Design notes on a minibinder for an SCP domain-containing protein

The starting design was a 74-residue minibinder, modelled with its first strand paired along a strand of the target, a eukaryotic SCP domain-containing protein.

Target: MASTGKFHHRVNKSYGENLYAGSDSDKAVKTWYNEKNKYDYSRPGFSSATGHFTQLVWKSSKKIGIGMASSSGMTYVVANFYPAGNYISQFEENVS

Starting design: QRLADIDSDGFDFAYVDIEDLRRARDSASGSGAPIRVRFNGELTTAWFRLLPDDRVVLLRLVSDREFVVVFLPR

The predicted pose of the binder on its target:
Amino acid sequence: MASTGKFHHRVNKSYGENLYAGSDSDKAVKTWYNEKNKYDYSRPGFSSATGHFTQLVWKSSKKIGIGMASSSGMTYVVANFYPAGNYISQFEENVS
Amino acid sequence: QRLADIDSDGFDFAYVDIEDLRRARDSASGSGAPIRVRFNGELTTAWFRLLPDDRVVLLRLVSDREFVVVFLPR
């Protein structure tokens, strides 16, 4: 996950959120999905290294909102997932 | 640019039901098939591509705005 001084997760929300900041918006989803390479299916659970991947593939999420904006040579992509994923103890049934 | 409320002022959101993407994938037998998505209240045409493990769908709008959306089927 790329981070800037002005781009951060909202708090106290009921939906899941994946954030990307970089020079190429086409790479946002690939970057999130590539975290799959670090996910240990024998130990289902949350990790900051895999949280974008697990939210992306979360079976119980039914709708996605995609937004994009640019500022100062950076492109920001936001994906909001409804309902949120990455709930403790639900990884085995939602991430495969 | 405002970052505190990313559901508002600085972002235009395209919304899509994941089931619609899954249905489009299943009917297309692969990638490149157009689907209809709602953007700013209007239906528009988007394209998708399956990634190698068939669990990810890449969505690209064909209007003057391009979005990349990736979904996995159930």

All structures and outcomes here were computed, and none was confirmed by experiment. Binder A14, V16 and I18 formed backbone hydrogen bonds with target I66, I64 and K62. Binder F11 and F13 covered the surface around target G67 and V78, while binder D5 and D7 made salt bridges with target R10. This design was the current lead at the outset, and mutations were carried forward only where stated.

With Q1->M introduced, predicted binding stayed about the same. Neither side chain kept a steady contact from this loop position. The binder shifted, losing its D5 salt bridge and a hydrogen bond from R55 to target S96, which suggests that neither was essential.

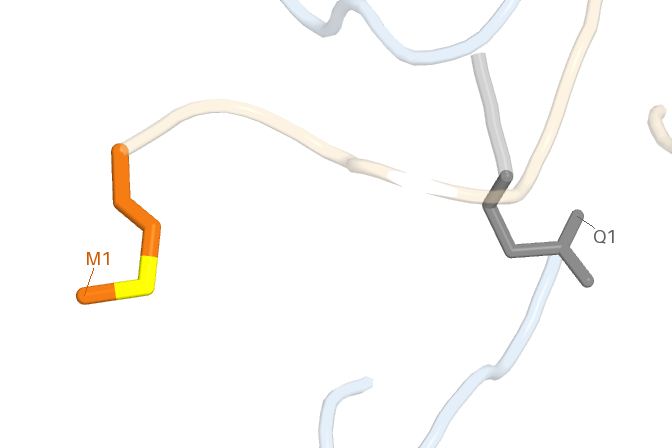
Q1->M with the old binder laid onto the new pose, old side chain gray and new orange; target residues, blue in other close-ups, are too distant to appear. Dashes in these pictures mark polar contacts in a single prediction; the discussion ignores those that don't recur across predictions.

Introduced into the current lead, F71->E produced a loss in predicted binding. Binder F71, on the fifth strand, had only grazed target I64, and the variant could not be placed reliably. A charge may have been unwelcome beside that nonpolar surface.

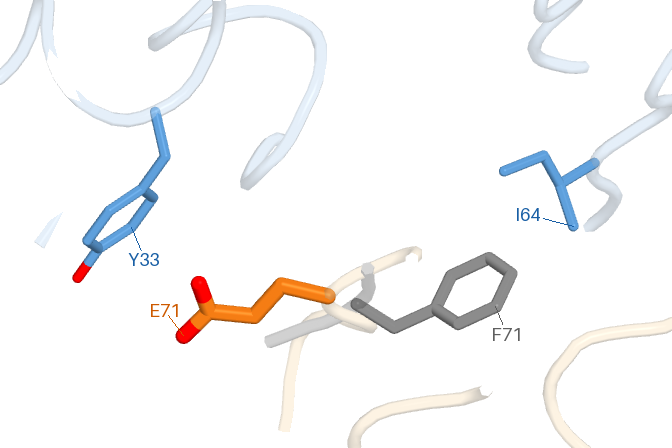
F71->E with target Y33 and I64.

For I18->W + L72->Y, binding was expected to be weaker than the current lead's. Binder I18, in the first helix, had rested against target K62, while L72 had no lasting contact. No dependable pose emerged, leaving the cause unresolved.

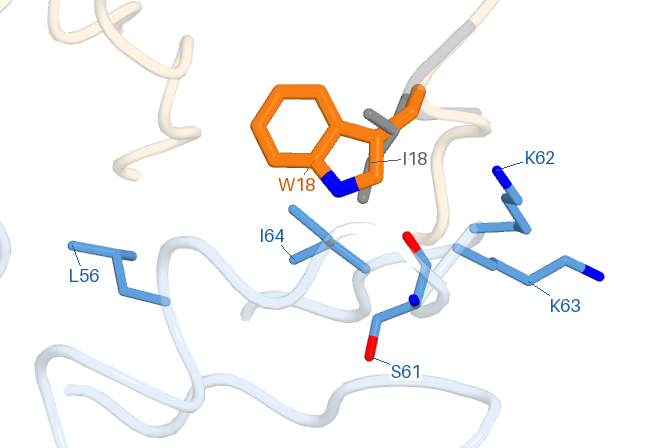
I18->W with target L56 and S61 to I64.

With I18->F, the predicted affinity was raised, and this variant became the current lead. The phenylalanine kept the backbone bond to target K62 and extended the packing to S61 and I64. The broader ring probably covered this patch better. The pose moved, and the binder again lost its D5 salt bridge and R55 hydrogen bond.

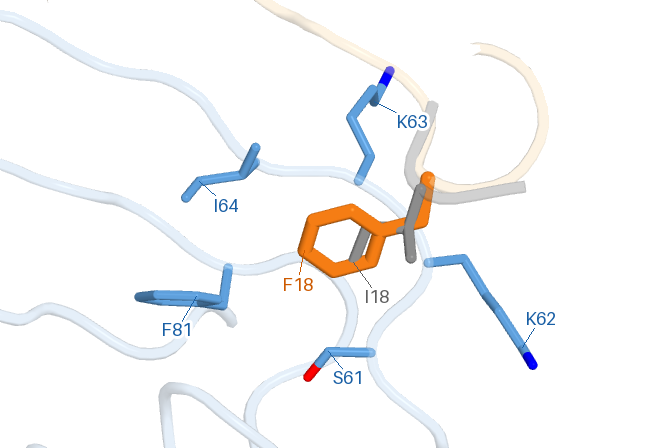
I18->F with target S61 to I64 and F81.

For L3->F + Y15->F, the model expected binding to fall sharply. Binder loop residue L3 had lain against target F7, and Y15, on the pairing strand, against target G65 and Y82. Without a reliable pose, contacts could not explain the loss.

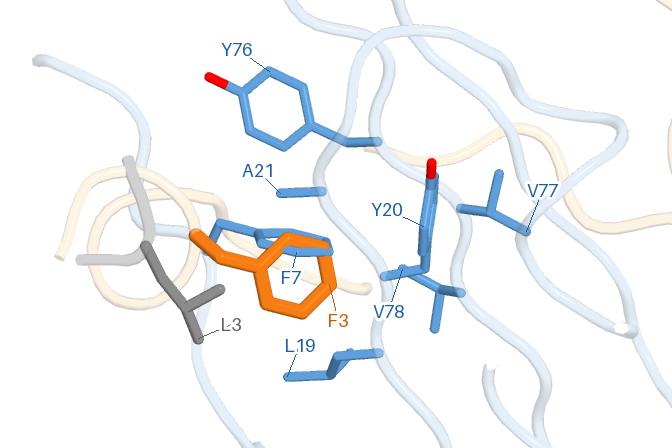
L3->F laid onto the earlier design's pose, with target residues including F7, Y20 and A21.

Taken as a pair, S8->T + E66->K was predicted to bind more tightly and became the current lead. In a shifted pose, binder T8 settled against target V78, where serine had only brushed K6, H8, R10 and V78. Binder E66 had skimmed target M68, and K66 had no stable partner. Threonine's extra methyl plausibly suited the valine, but neither loop mutation was tested alone.

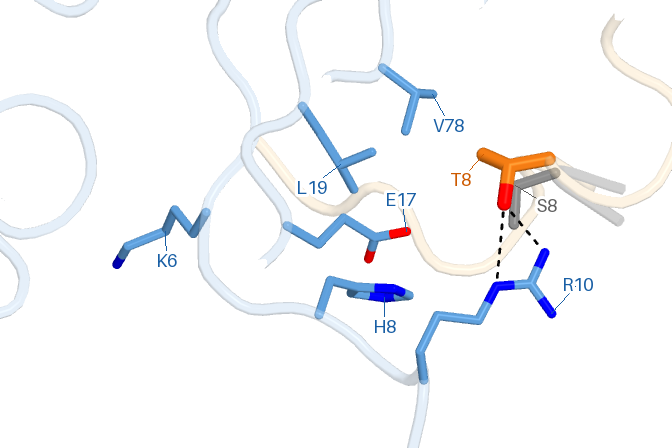
S8->T with target residues including K6, H8, R10 and V78.

When V70->F was introduced, modelled binding loosened. Binder V70 had packed against target I64 from the fifth strand, and the ring reached I66 as well. The contacts did not explain the loss, though the ring may have been too bulky.

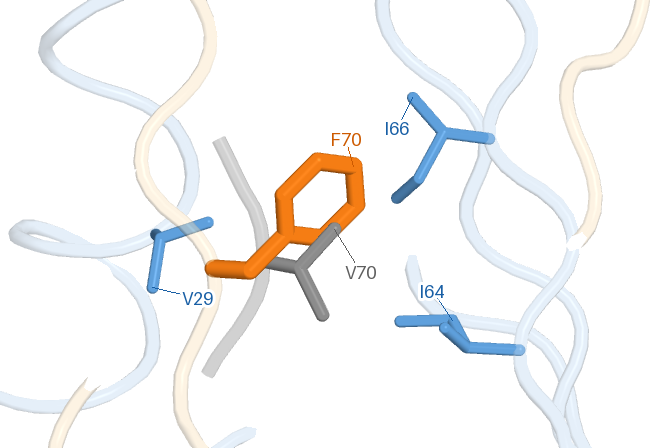
V70->F with target V29, I64 and I66.

In the current lead, F18->N produced a large loss in predicted binding. Binder F18 had covered target S61 through I64. Asparagine added a hydrogen bond to the S61 backbone but packed only against K62, apparently a poor exchange for nonpolar surface. As the binder shifted, its V68 left target I66 and its F71 left target V29 and Y33.

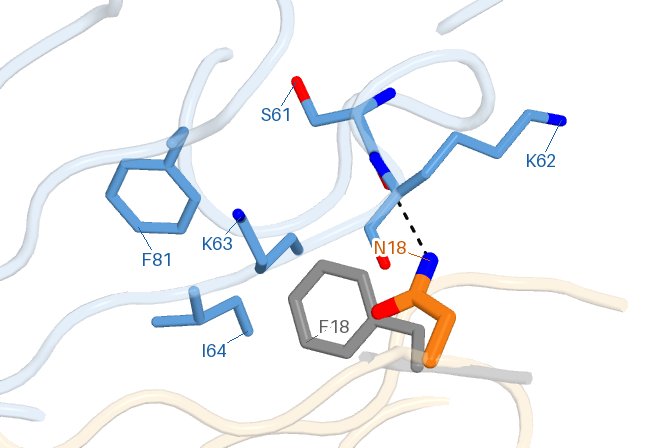
F18->N with target S61 to I64 and F81.

The I6->N + D17->T variant was expected to bind more weakly than the current lead. Binder I6 had leaned on target Y76, a contact the polar asparagine gave up. Binder T17 met target K63 more closely than aspartate had, but F18 lost its hold on that lysine. Either lost contact could have mattered.

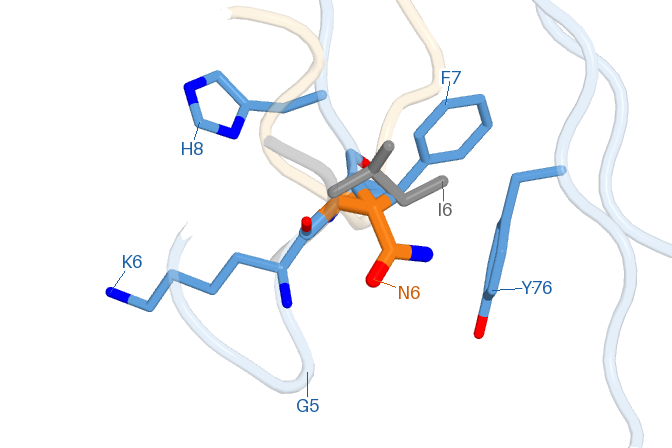
I6->N with target G5 to H8 and Y76.

With F11->Y + F67->I, computed affinity was lowered. Binder F11 had spanned target G67, M68, A69, Y76 and V78, whereas tyrosine kept only A69. Binder position 67 traded a glancing touch on target M68 for packing against D26. The added hydroxyl may have suited the largely nonpolar patch poorly, though its effect was not isolated.

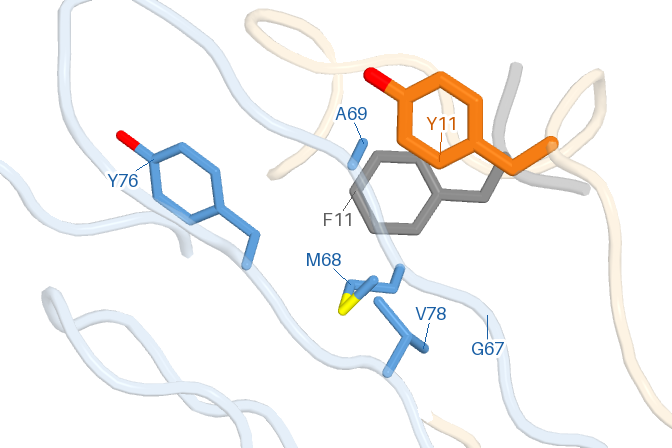
F11->Y with target G67 to A69, Y76 and V78.

For L3->N + F18->W, the model expected binding to fall. Binder position 3 merely swapped faint contacts with target L19 and A21 for one with Y76. In the altered pose, tryptophan hydrogen-bonded to the target S61 backbone but packed only against K62, suggesting that the larger ring fitted less well.

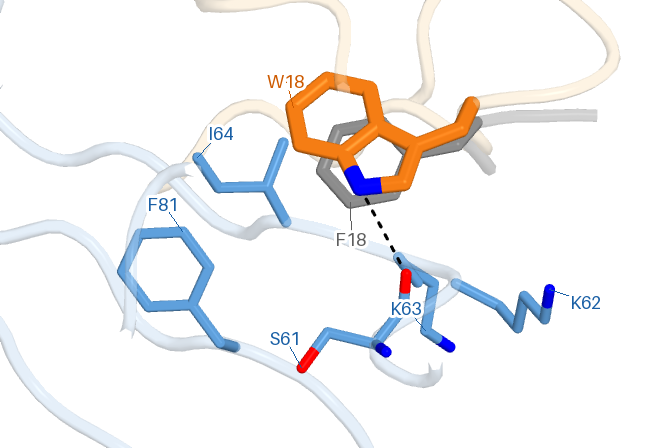
F18->W with target S61 to I64 and F81.

Taken together, D7->Q + F18->R was predicted to bind less tightly than the current lead. Binder Q7 grazed target H8, where D7 by now had no steady contact. Arginine hydrogen-bonded to the backbones of target L56, W58 and S61 and lay along K62, I64 and F81, while the shifted binder lost its I6 contact with target Y76. The new bonds may not have repaid the cost of partly burying a charge.

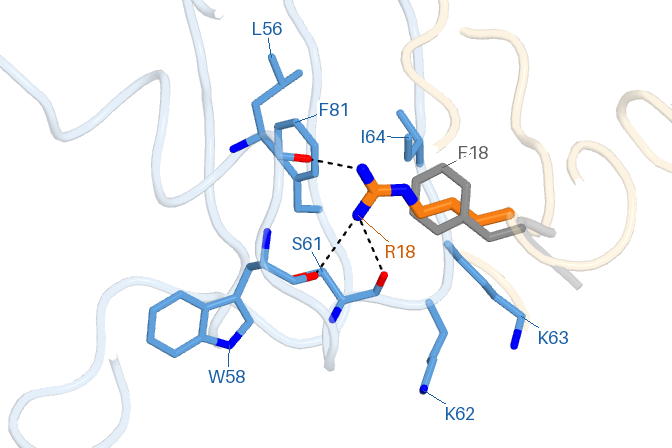
F18->R with target L56, W58, S61 to I64 and F81.

When L3->F + Y15->F was introduced again, now alongside T8 and K66, predicted binding loosened. Binder F3 packed against target F7 and A21, where leucine had brushed L19 and A21, and the shifted pose gave binder A4 a backbone bond to target F7. Binder F15 kept tyrosine's contacts with target G65 and Y82. The contacts left the loss unexplained, although the missing hydroxyl was one candidate.

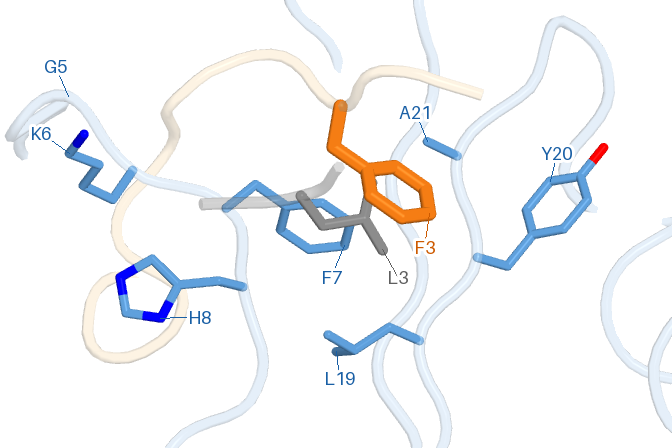
L3->F with target G5 to H8 and L19 to A21.

Introduced into the current lead, F71->N reduced computed binding. Binder F71 had come to sit among target helix residues V29, Y33, L56 and V57. Asparagine kept the latter two and bonded to the L56 backbone, and binder D53 and R55 gained hydrogen bonds to the target. These polar gains apparently could not replace the ring.

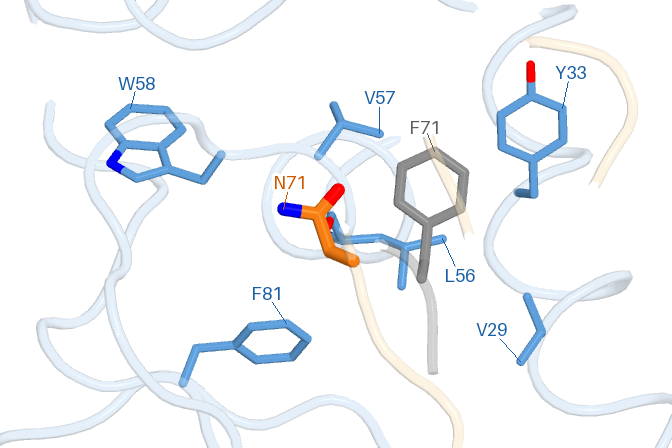
F71->N with target residues including V29, Y33, L56 and V57.

For F13->Q + V69->T, the model expected binding to fall steeply. Binder F13 had lain across target G65, I66, G67 and V78, but glutamine only skimmed I66 and G67, and the pose moved. Binder T69 kept valine's contact with target V29. Glycines leave a flat surface that suits a ring, so losing F13 was the likelier cause.

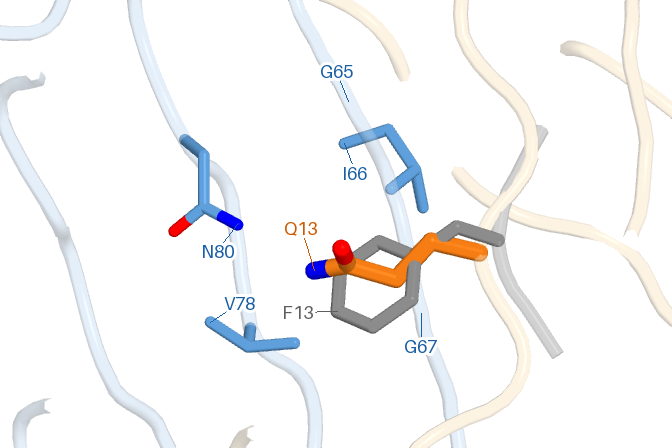
F13->Q with target G65 to G67, V78 and N80.

As a pair, Q1->T + F18->Q was predicted to bind far less tightly. Binder position 1 lost a faint touch on target A21. In a shifted pose, Q18 held target K62 and I64 but released S61 and K63, again suggesting that a polar side chain was a poor substitute there.

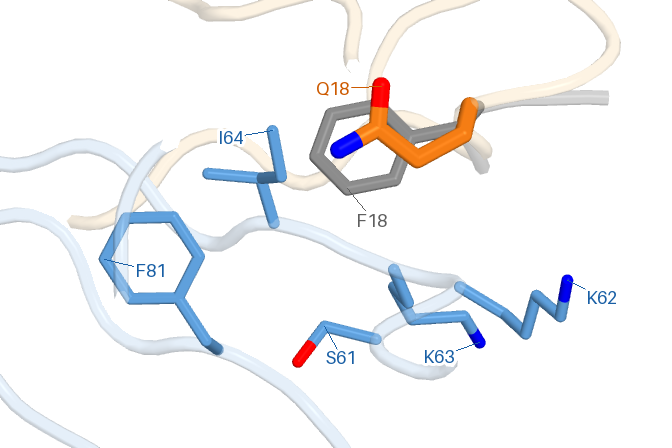
F18->Q with target S61 to I64 and F81.

With D7->G introduced, predicted binding held roughly steady. Neither loop residue engaged the target consistently. Binder I6 lost target Y76, so that contact alone seemed to count for little.

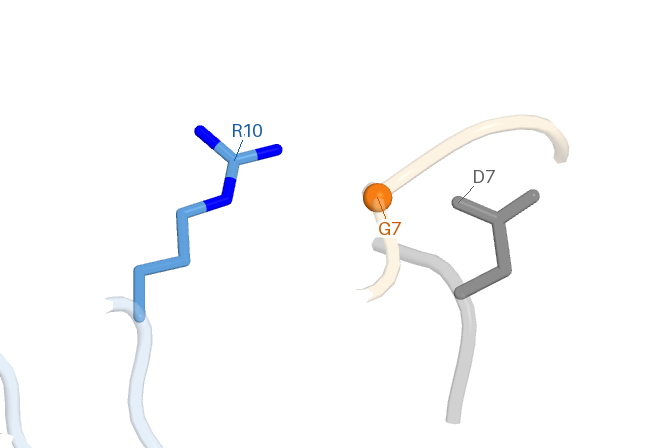
D7->G with the old binder laid onto the new pose, beside target R10.

Introduced into the current lead, L3->F + A14->L produced a gain in predicted binding, and both mutations were kept. Binder F3 packed against target F7, Y20 and A21, replacing leucine's light touches. Binder L14 preserved alanine's backbone bond to target I66, which binder V70 now reached too. Wider nonpolar packing probably helped, though neither mutation was isolated. The result also pointed to Y15->F as the likelier liability in the earlier pairing.

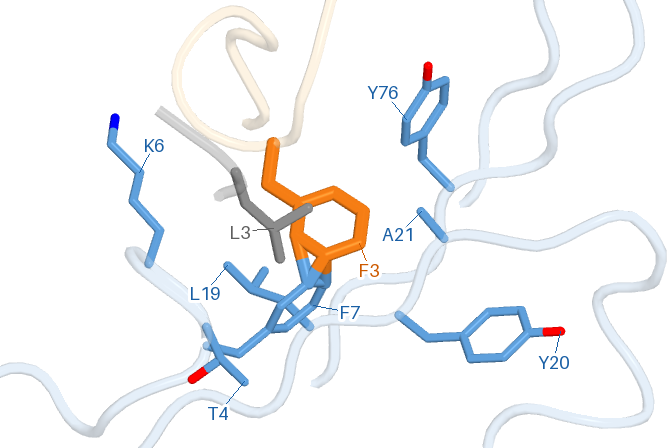
L3->F with target residues including F7, Y20 and A21.

That variant was the best overall. It carried L3->F + S8->T + A14->L + I18->F + E66->K, had a confidently modelled interface, and was predicted to bind far better than the start.

Final design: QRFADIDTDGFDFLYVDFEDLRRARDSASGSGAPIRVRFNGELTTAWFRLLPDDRVVLLRLVSDRKFVVVFLPR

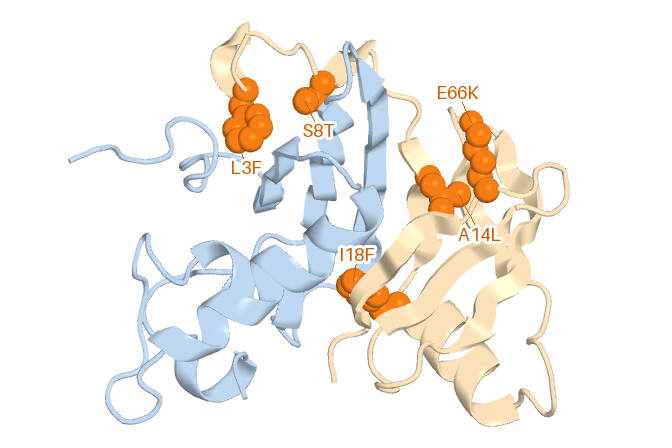
The final complex, target pale blue and binder pale orange, with side chains that differ from the start as orange spheres.

The predictions favored a binder that paired its backbone with target K62, I64 and I66 through positions 18, 16 and 14, and surrounded that seam with nonpolar packing. Phenylalanine suited binder position 18, where isoleucine did less well, as did every variant with tryptophan, arginine, asparagine or glutamine. It was also preferred at binder position 71, against the target's helices. Paired mutations gave less direct support for binder F11 and F13 around target G67, F3 beside target F7 and Y20, T8 against target V78, leucine at 14 and tyrosine at 15. The changes to avoid were a bulky ring in place of binder V70 and polar replacements for the interface phenylalanines, even those that added hydrogen bonds.